How can a small protein grip a surface that mixes greasy side chains, charged groups and exposed backbone? Covering hydrocarbon releases water, but burying a polar group without a partner carries a cost. This site on a bacterial DUF1566 domain-containing protein poses that problem to an 82-residue minibinder. All structures and binding changes here are computed, not measured.

Target: MKKQKCVSLLGILLLSSSLVHAKECSKNVELTAPDSRYELLGGGKEVRDKKTGLIWQRCSLGQAWDGKTCANSTISYTWEEALKESKALGNGYRLPNIRELLTLVEYACRDTAINETYFPRTSYSFYWSSSPVGQSENSASAYYVYFEVGSSGTNPMWSKNKVRAVRTEN

Starting binder: MKKEKLKINYDDLILAEDATEAEKIYRKQIKRLPPPDLKSEEDRKWILDIFRRMAQEIYILWGFSKEEKKKMLEAVEEVLKQ

Predicted starting complex, target first:
């Protein structure tokens, strides 16, 4: 069920909904994460961000680059699992801190707020950062980025969120 | 008939070395408002939302007070009202 465009003029169409993935970009704002910002590495499995020098896994954890897209489903992790699983990739990969993760946001767009050419099939969901909410001894929360709209927030560390790993350039 | 789009230096903001530089970058962004031909209320709200998110990130990253965050948002709202 993919095409639910428009109500007929005869009445309000009850949506036999597919969820249509419809990226929207502001007409008034220059793209902040244009294609020209990125470079593919590792046979298309890694993405260099030329502005920051950071190197990202192209696919969210749980997916695999198949030569054309990030295939399979994303996996959700608790915060502790996200830290461990990112590091387990090896080659210096880790969970990004909140500042690094925010550099992926395409601020001119939503649904999703990321460059989908370079990061295809990024989940609409929350992505963990390695940054805990830092000032309270009772804090058991960490920061995330919500790529549907490109905003940050906090979740309890026992929540399960998505992961995109990062490494620094050697 | 050239239409100038708003250029956002967001990465410079979140990667700034200190709060003074971050605030300076944010205020420079406000000086670029409004883009020409901003007519739609929906487009205004979208730009305001972008700046709300930037102010929220400055608040989170640099520990600005709620009063400072409020002033940052009010400055943008004033410029966008025309």
């Amino acid at each position: 069920m993919k095409k639910q465009k428009c109500v007929s003029l005869l009445g309000i169409l009850l949506l036999s909904s597919s969820l249509v993935h419809a990226k929207e970009c502001s007409k008034n704002v220059e793209l902040t994460a244009p294609d020209s910002r990125y470079e593919l590495l590792g046979g298309g499995k890694e993405v260099r961000d030329k502005k920051t020098g950071l190197i990202w896994q192209r696919c969210s954890l749980g997916q695999a680059w198949d030569g054309k897209t990030c295939a399979n489903s994303t996996i959700s992790y608790t915060w502790e699992e996200a830290l461990k699983e990112s590091k387990a990739l090896g080659n210096g990969y880790r969970l990004p801190n909140i500042r690094e993760l925010l550099t992926l946001v395409e601020y001119a767009c939503r649904d999703t707020a990321i460059n989908e050419t370079y990061f295809p099939r990024t989940s609409y969901s929350f992505y963990w950062s390695s940054s805990p909410v830092g000032q309270s001894e009772n804090s058991a929360s960490a920061y995330y980025v919500y790529f549907e709209v490109g905003s940050s927030g906090t979740n309890p560390m026992w929540s399960k969120n998505k992961v995109r790993a990062v490494r620094t350039e050697n | 008939m050239k239409k100038e789009k708003l250029k956002i230096n967001y990465d410079d903001l979140i990667l700034a070395e200190d709060a003074t530089e971050a605030e300076k970058i944010y205020r420079k962004q406000i000086k670029r408002l409004p883009p020409p031909d901003l007519k739609s209320e929906e487009d205004r709200k979208w730009i305001l939302d972008i700046f709300r998110r930037m102010a929220q990130e400055i608040y989170i990253l640099w520990g600005f007070s709620k009063e400072e965050k409020k002033k940052m948002l009010e400055a943008v709202e004033e410029v966008l009202k025309q």

Each candidate carries edits to the template, the best binder so far.

## Candidate 1

Is binding stronger or weaker with p.Trp46Leu/p.Ile50Val/p.Arg53Trp?

Much weaker, by prediction. In the template's third helix, Trp46 lies against target Glu24, Cys25, Ser26 and Arg110, while binder Ile50 and Arg53 cover target Tyr107. The candidate cannot be placed reliably, so its contacts offer no explanation.

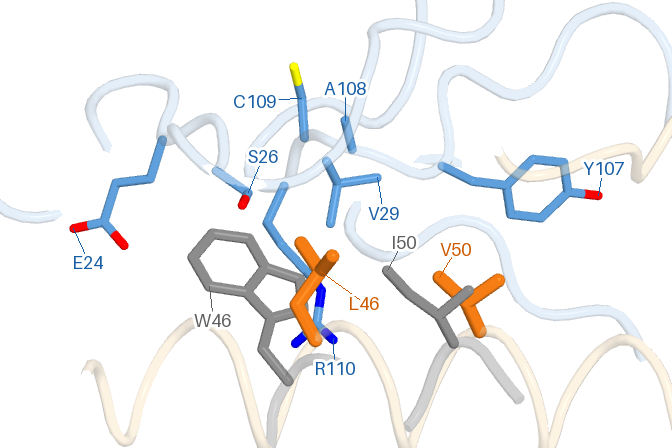
Edits p.Trp46Leu/p.Ile50Val, with old side chains gray, new ones orange, and target residues including Val29, Tyr107 and Arg110 blue. Throughout, dashed lines are the polar contacts of just the one model drawn; the text counts only contacts that most of the models share.

## Candidate 2

Could p.Lys7Tyr/p.Arg53Gln cost the binder some grip?

Yes, the predicted grip loosens sharply. Binder Lys7 only grazes target Glu30, whereas binder Arg53 hydrogen-bonds to the backbone of target Val149. Losing the arginine may matter more, but no dependable pose emerges to check this.

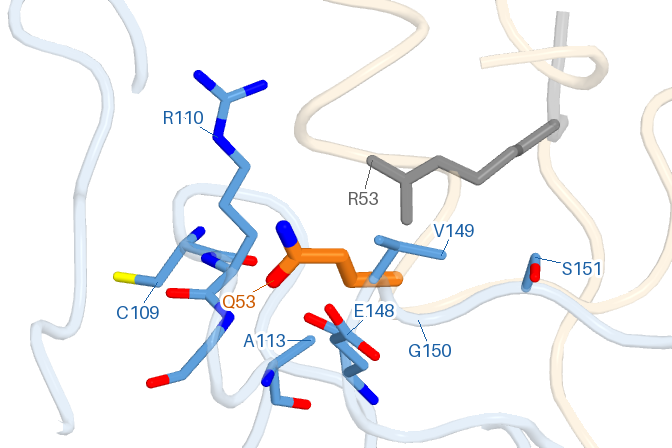
Edit p.Arg53Gln, overlaid on the template's pose, near target Arg110, Val149 and Gly150.

## Candidate 3

Is p.Leu6Phe/p.Trp46Ser a good or bad idea for binding?

Bad; predicted binding drops. Binder Phe6 keeps the backbone hydrogen bonds to target Asn28 and Glu30 but loses leucine's contact with target Val29. Binder Ser46 merely brushes the patch that tryptophan covers. The lost packing probably outweighs gains elsewhere, including a salt bridge from binder Asp49 to target Arg110.

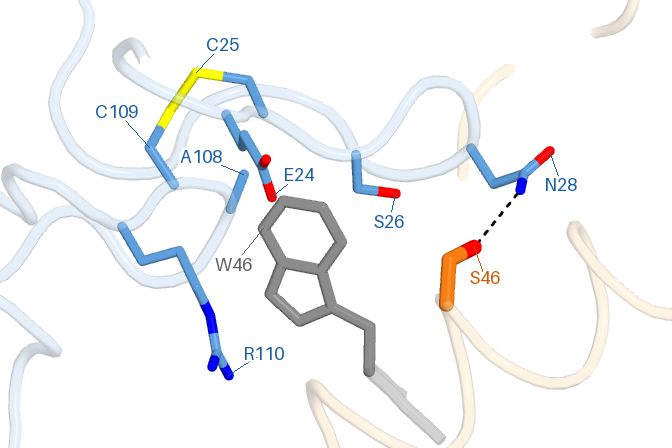
Edit p.Trp46Ser beside target Glu24, Ser26 and Arg110.

## Candidate 4

Which word fits binding after p.Ile8Gln/p.Leu15His/p.Ile47Lys: stronger or weaker?

Weaker, by a wide predicted margin. In the template, Ile8 touches target Thr32, Leu15 meets target Thr103, and Ile47 skims target Asn28 and Val29. Making these greasy side chains polar plausibly hurts, though the candidate's placement is too uncertain to tell.

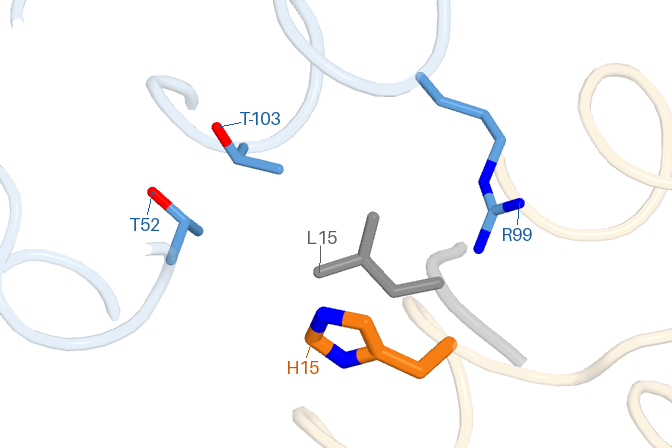
Edit p.Leu15His near target Thr52, Arg99 and Thr103.

## Candidate 5

Could p.Asp11Leu/p.Trp46Phe loosen the binder's hold?

No, the modelled hold tightens, and this becomes the template. Binder Asp11 forms salt bridges with target Arg37 and Lys51; leucine instead rests against both and against target Thr103. Exposed salt bridges often earn little, and the hydrocarbon stems of these charged residues may suit leucine. Binder Phe46 keeps a ring against target Ser26 and Arg110. Either edit could supply the gain.

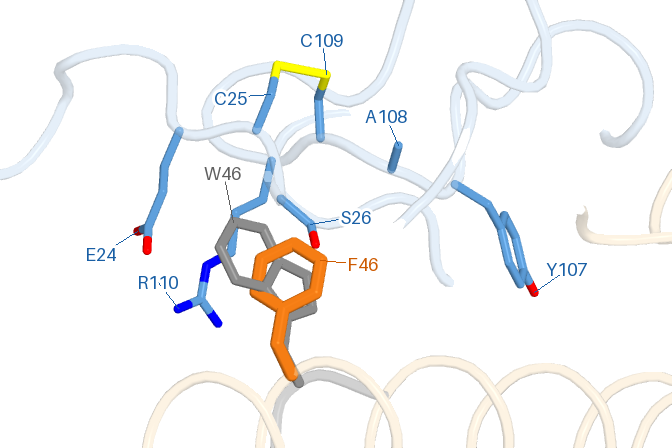
Edit p.Trp46Phe beside target Ser26, Ala108 and Arg110.

## Candidate 6

Good idea or bad for binding: p.Lys7Leu/p.Ile14Tyr?

Bad; computed binding falls steeply. Binder Leu7 gains packing against target Glu30. Binder Tyr14 retains isoleucine's backbone hydrogen bond to target Arg99 and its contact with target Leu102, but no longer packs against that arginine. The ring may fit poorly here.

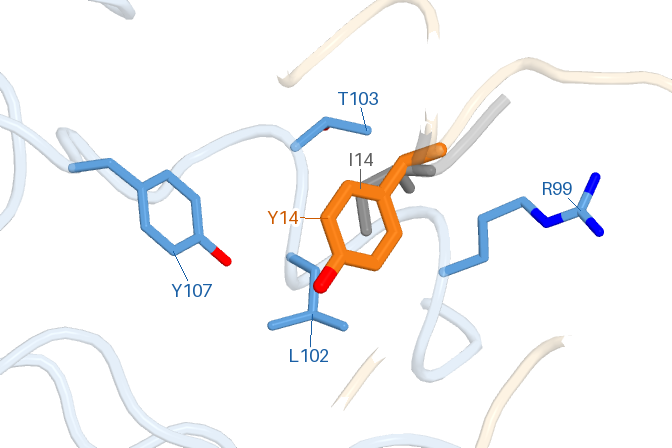
Edit p.Ile14Tyr among target Arg99, Leu102 and Thr103.

## Candidate 7

Does p.Arg53Ile/p.Glu57Asn make binding stronger or weaker?

Stronger, by prediction, and both edits carry forward. Binder Ile53 gives up arginine's hydrogen bonds to the backbone of target Val149 and Gly150, lying against those residues instead. Binder Asn57 keeps glutamate's contact with target Leu102 and hydrogen-bonds to target Tyr107, Ser152 and the Gly150 and Ser152 backbone. An amide both donates and accepts hydrogen bonds, which probably suits this exposed strand, though neither edit is tested alone.

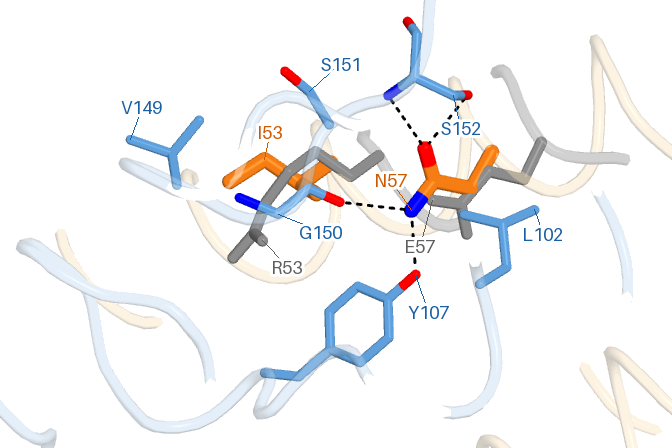
Edits p.Arg53Ile/p.Glu57Asn beside target Tyr107 and Val149 through Ser152.

## Candidate 8

Might p.Leu6Val/p.Leu61Arg cost some grip?

Yes, the predicted grip slackens greatly. Binder Val6 preserves its loop's backbone hydrogen bonds. At binder position 61, however, a leucine resting on target Arg99 gives way to a positive charge beside it, making repulsion the likelier cause.

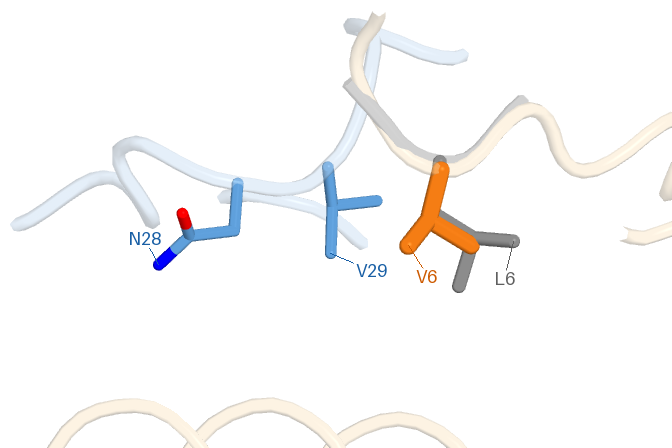
Edit p.Leu6Val beside target Asn28 and Val29.

## Candidate 9

Is p.Leu6Lys/p.Ala16Lys/p.Phe46Leu good or bad for binding?

Bad; expected binding drops sharply. Binder Leu6 contacts target Val29, and binder Ala16 sits near target Arg99, where lysine could be repelled. Binder position 46 also loses its ring. Without a trustworthy pose, the cause stays open.

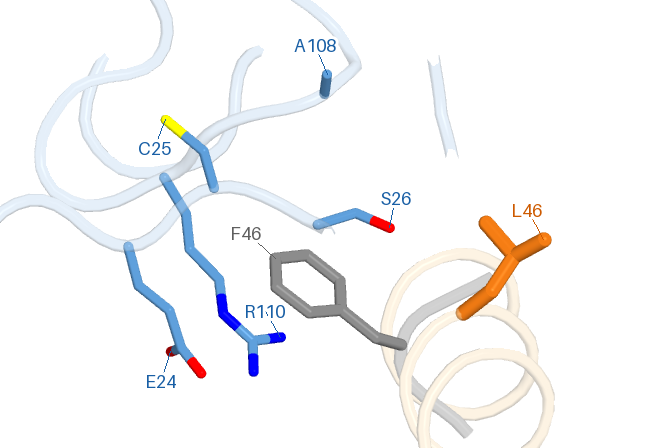
Edit p.Phe46Leu, overlaid on the template's pose, near target Cys25, Ser26 and Arg110.

## Candidate 10

Stronger or weaker: how does p.Tyr10Pro/p.Phe46Trp bind?

Neither; predicted binding is about equal, so the template stays. Binder Pro10 keeps tyrosine's contact with target Tyr107 and adds target Thr32. Binder Trp46 covers the same residues as phenylalanine, suggesting that either ring serves.

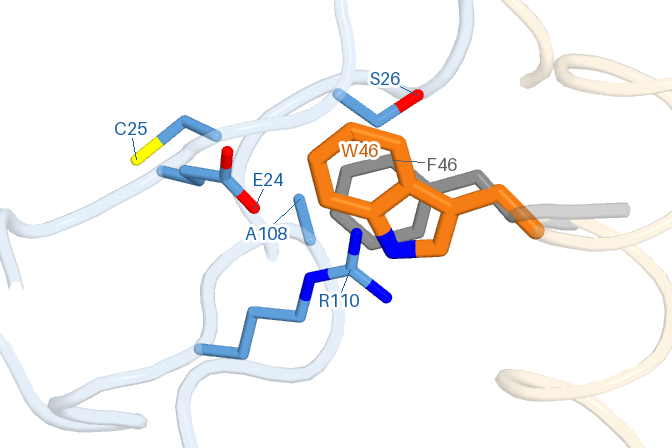
Edit p.Phe46Trp beside target Glu24, Cys25, Ser26 and Arg110.

## Candidate 11

Could p.Lys5Ala/p.Asn57Met weaken the hold?

Yes, the computed hold loosens. Binder Ala5 still touches target Asn28, Val29 and Glu30. Binder Met57 keeps contact with target Leu102 but loses asparagine's hydrogen bonds, which probably explains the decline.

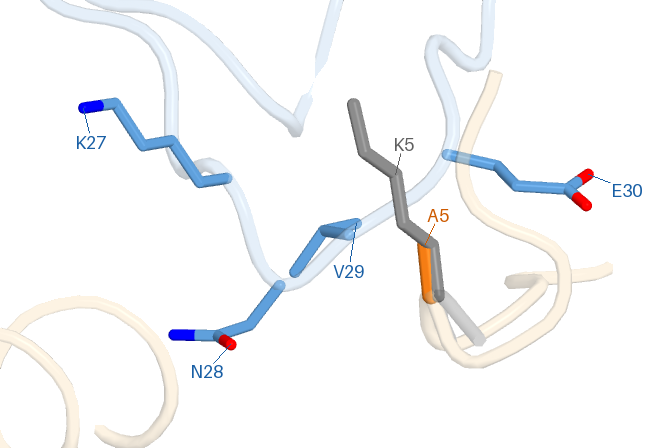
Edit p.Lys5Ala beside target Lys27 through Glu30.

## Candidate 12

What about p.Tyr10Thr/p.Met54Ile/p.Val76Ala: good idea or bad?

Good; predicted affinity rises, giving a new template. Binder positions 10 and 54 touch target Tyr107 before and after, while binder position 76 makes no lasting target contact. The contacts do not explain the gain.

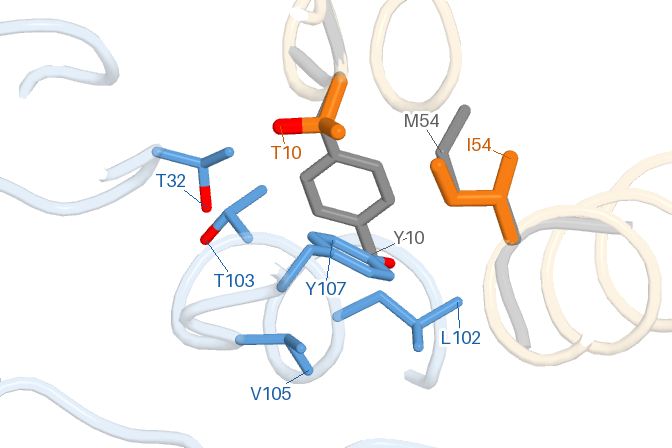
Edits p.Tyr10Thr/p.Met54Ile near target Thr32, Leu102 and Tyr107.

## Candidate 13

Is binding stronger or weaker after p.Ile8Leu/p.Ile47Leu/p.Tyr59Lys?

Stronger, as modelled, and all these edits join the template. Binder Leu8 keeps contact with target Val29 and also reaches target Thr32. Binder Leu47 loses isoleucine's packing against target Asn28, and binder position 59 has no steady contact either way. A better fit at position 8 is plausible but unproven.

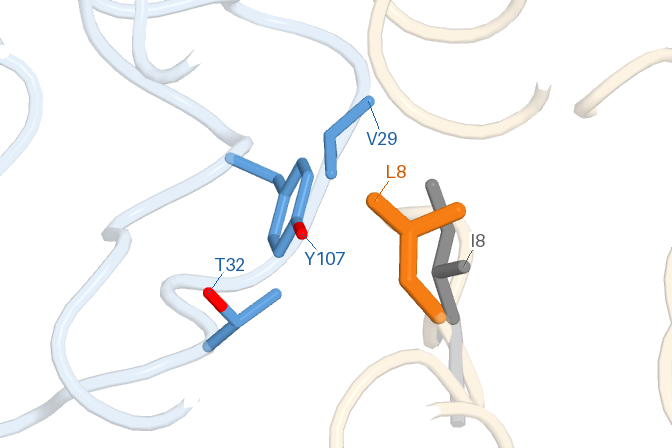
Edit p.Ile8Leu near target Val29, Thr32 and Tyr107.

## Candidate 14

Could p.Leu8Val/p.Leu15His/p.Phe46Tyr cost the binder some grip?

Yes, a great deal of its predicted grip. The shorter binder Val8 scarcely reaches target Thr32, and binder His15 loses leucine's backbone hydrogen bond to target Arg99. Binder Tyr46 adds hydrogen bonds to the backbone of target Glu24 and Ala108, but any benefit appears to be outweighed.

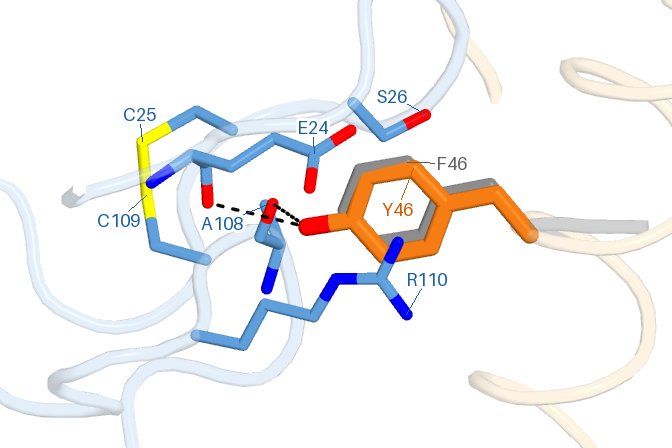
Edit p.Phe46Tyr beside target Glu24, Ala108 and Arg110.

## Candidate 15

Is p.Trp62Tyr/p.Leu73Ile a good or bad move?

Neither, really; computed binding holds steady, and the template stays. Binder Tyr62 hydrogen-bonds to target Arg99, which tryptophan only grazes, while binder position 73 remains off the interface. The new bond may simply replace one to water.

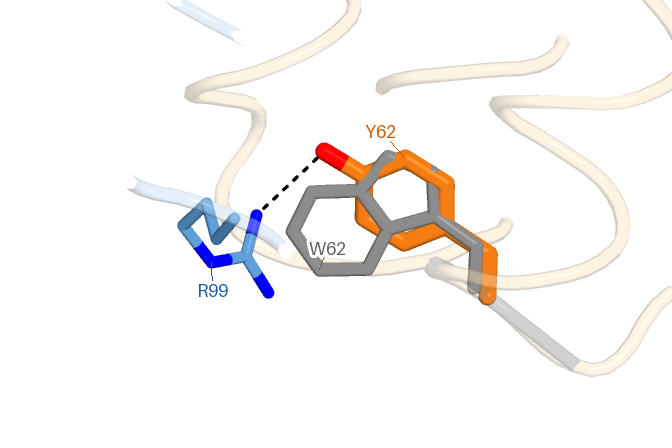
Edit p.Trp62Tyr beside target Arg99.

## Candidate 16

Which describes binding with p.Ile14Trp/p.Phe46His: stronger or weaker?

Far weaker, by prediction. Binder Trp14 gains contacts with target Thr103 and Tyr107 but, like tyrosine earlier, stops packing against target Arg99. Binder His46 touches the same residues as phenylalanine with a more polar ring. Either bulk at 14 or polarity at 46 could be responsible.

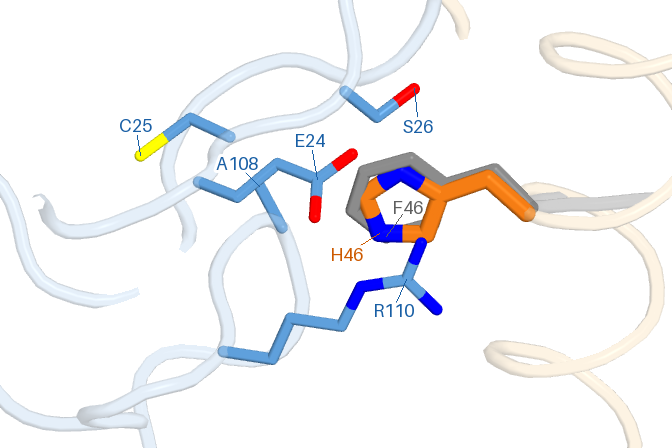
Edit p.Phe46His beside target Glu24, Cys25, Ser26 and Arg110.

## What the target wants

Candidate 13 is the best design, with predicted binding far stronger than the start's. It combines the edits of candidates 5, 7, 12 and 13.

Final binder: MKKEKLKLNTLDLILAEDATEAEKIYRKQIKRLPPPDLKSEEDRKFLLDIFRIIAQNIKILWGFSKEEKKKMLEAAEEVLKQ

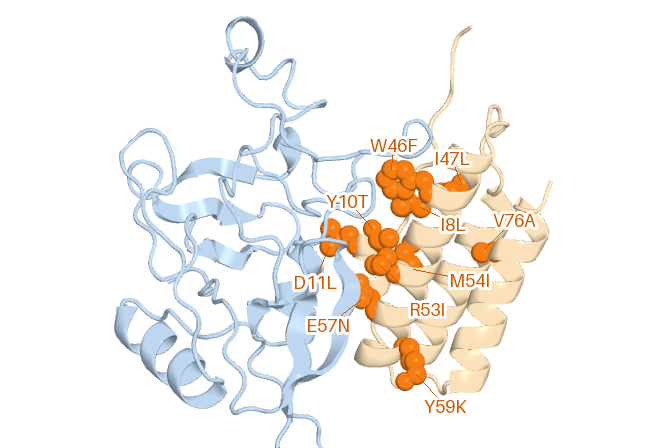
The final complex, with the target pale blue, the binder pale orange, and side chains that differ from the start as orange spheres.

Because edits come in groups, preferences at single positions are inferences. The predictions favor aliphatic side chains across much of the interface: binder Leu8 against target Val29 and Thr32, binder Leu11 against target Arg37 and Lys51, binder Ile14 and Leu61 against target Arg99 and Leu102, and binder isoleucines 50, 53 and 54 around target Tyr107. They also favor phenylalanine or tryptophan at binder position 46, beside target Ser26 and Arg110.

The favored polar contacts largely involve backbone. Binder Asn57 offers an amide to target Gly150 and Ser152, binder Leu6 pairs its backbone with target Asn28 and Glu30, and the backbone of binder residues 14 to 16 holds target Arg99.

On the binder, the predictions argue against large rings at 14, histidine at 15, positive charge at 61, and serine, leucine or histidine at 46. An added hydrogen bond alone is no promise of stronger predicted binding.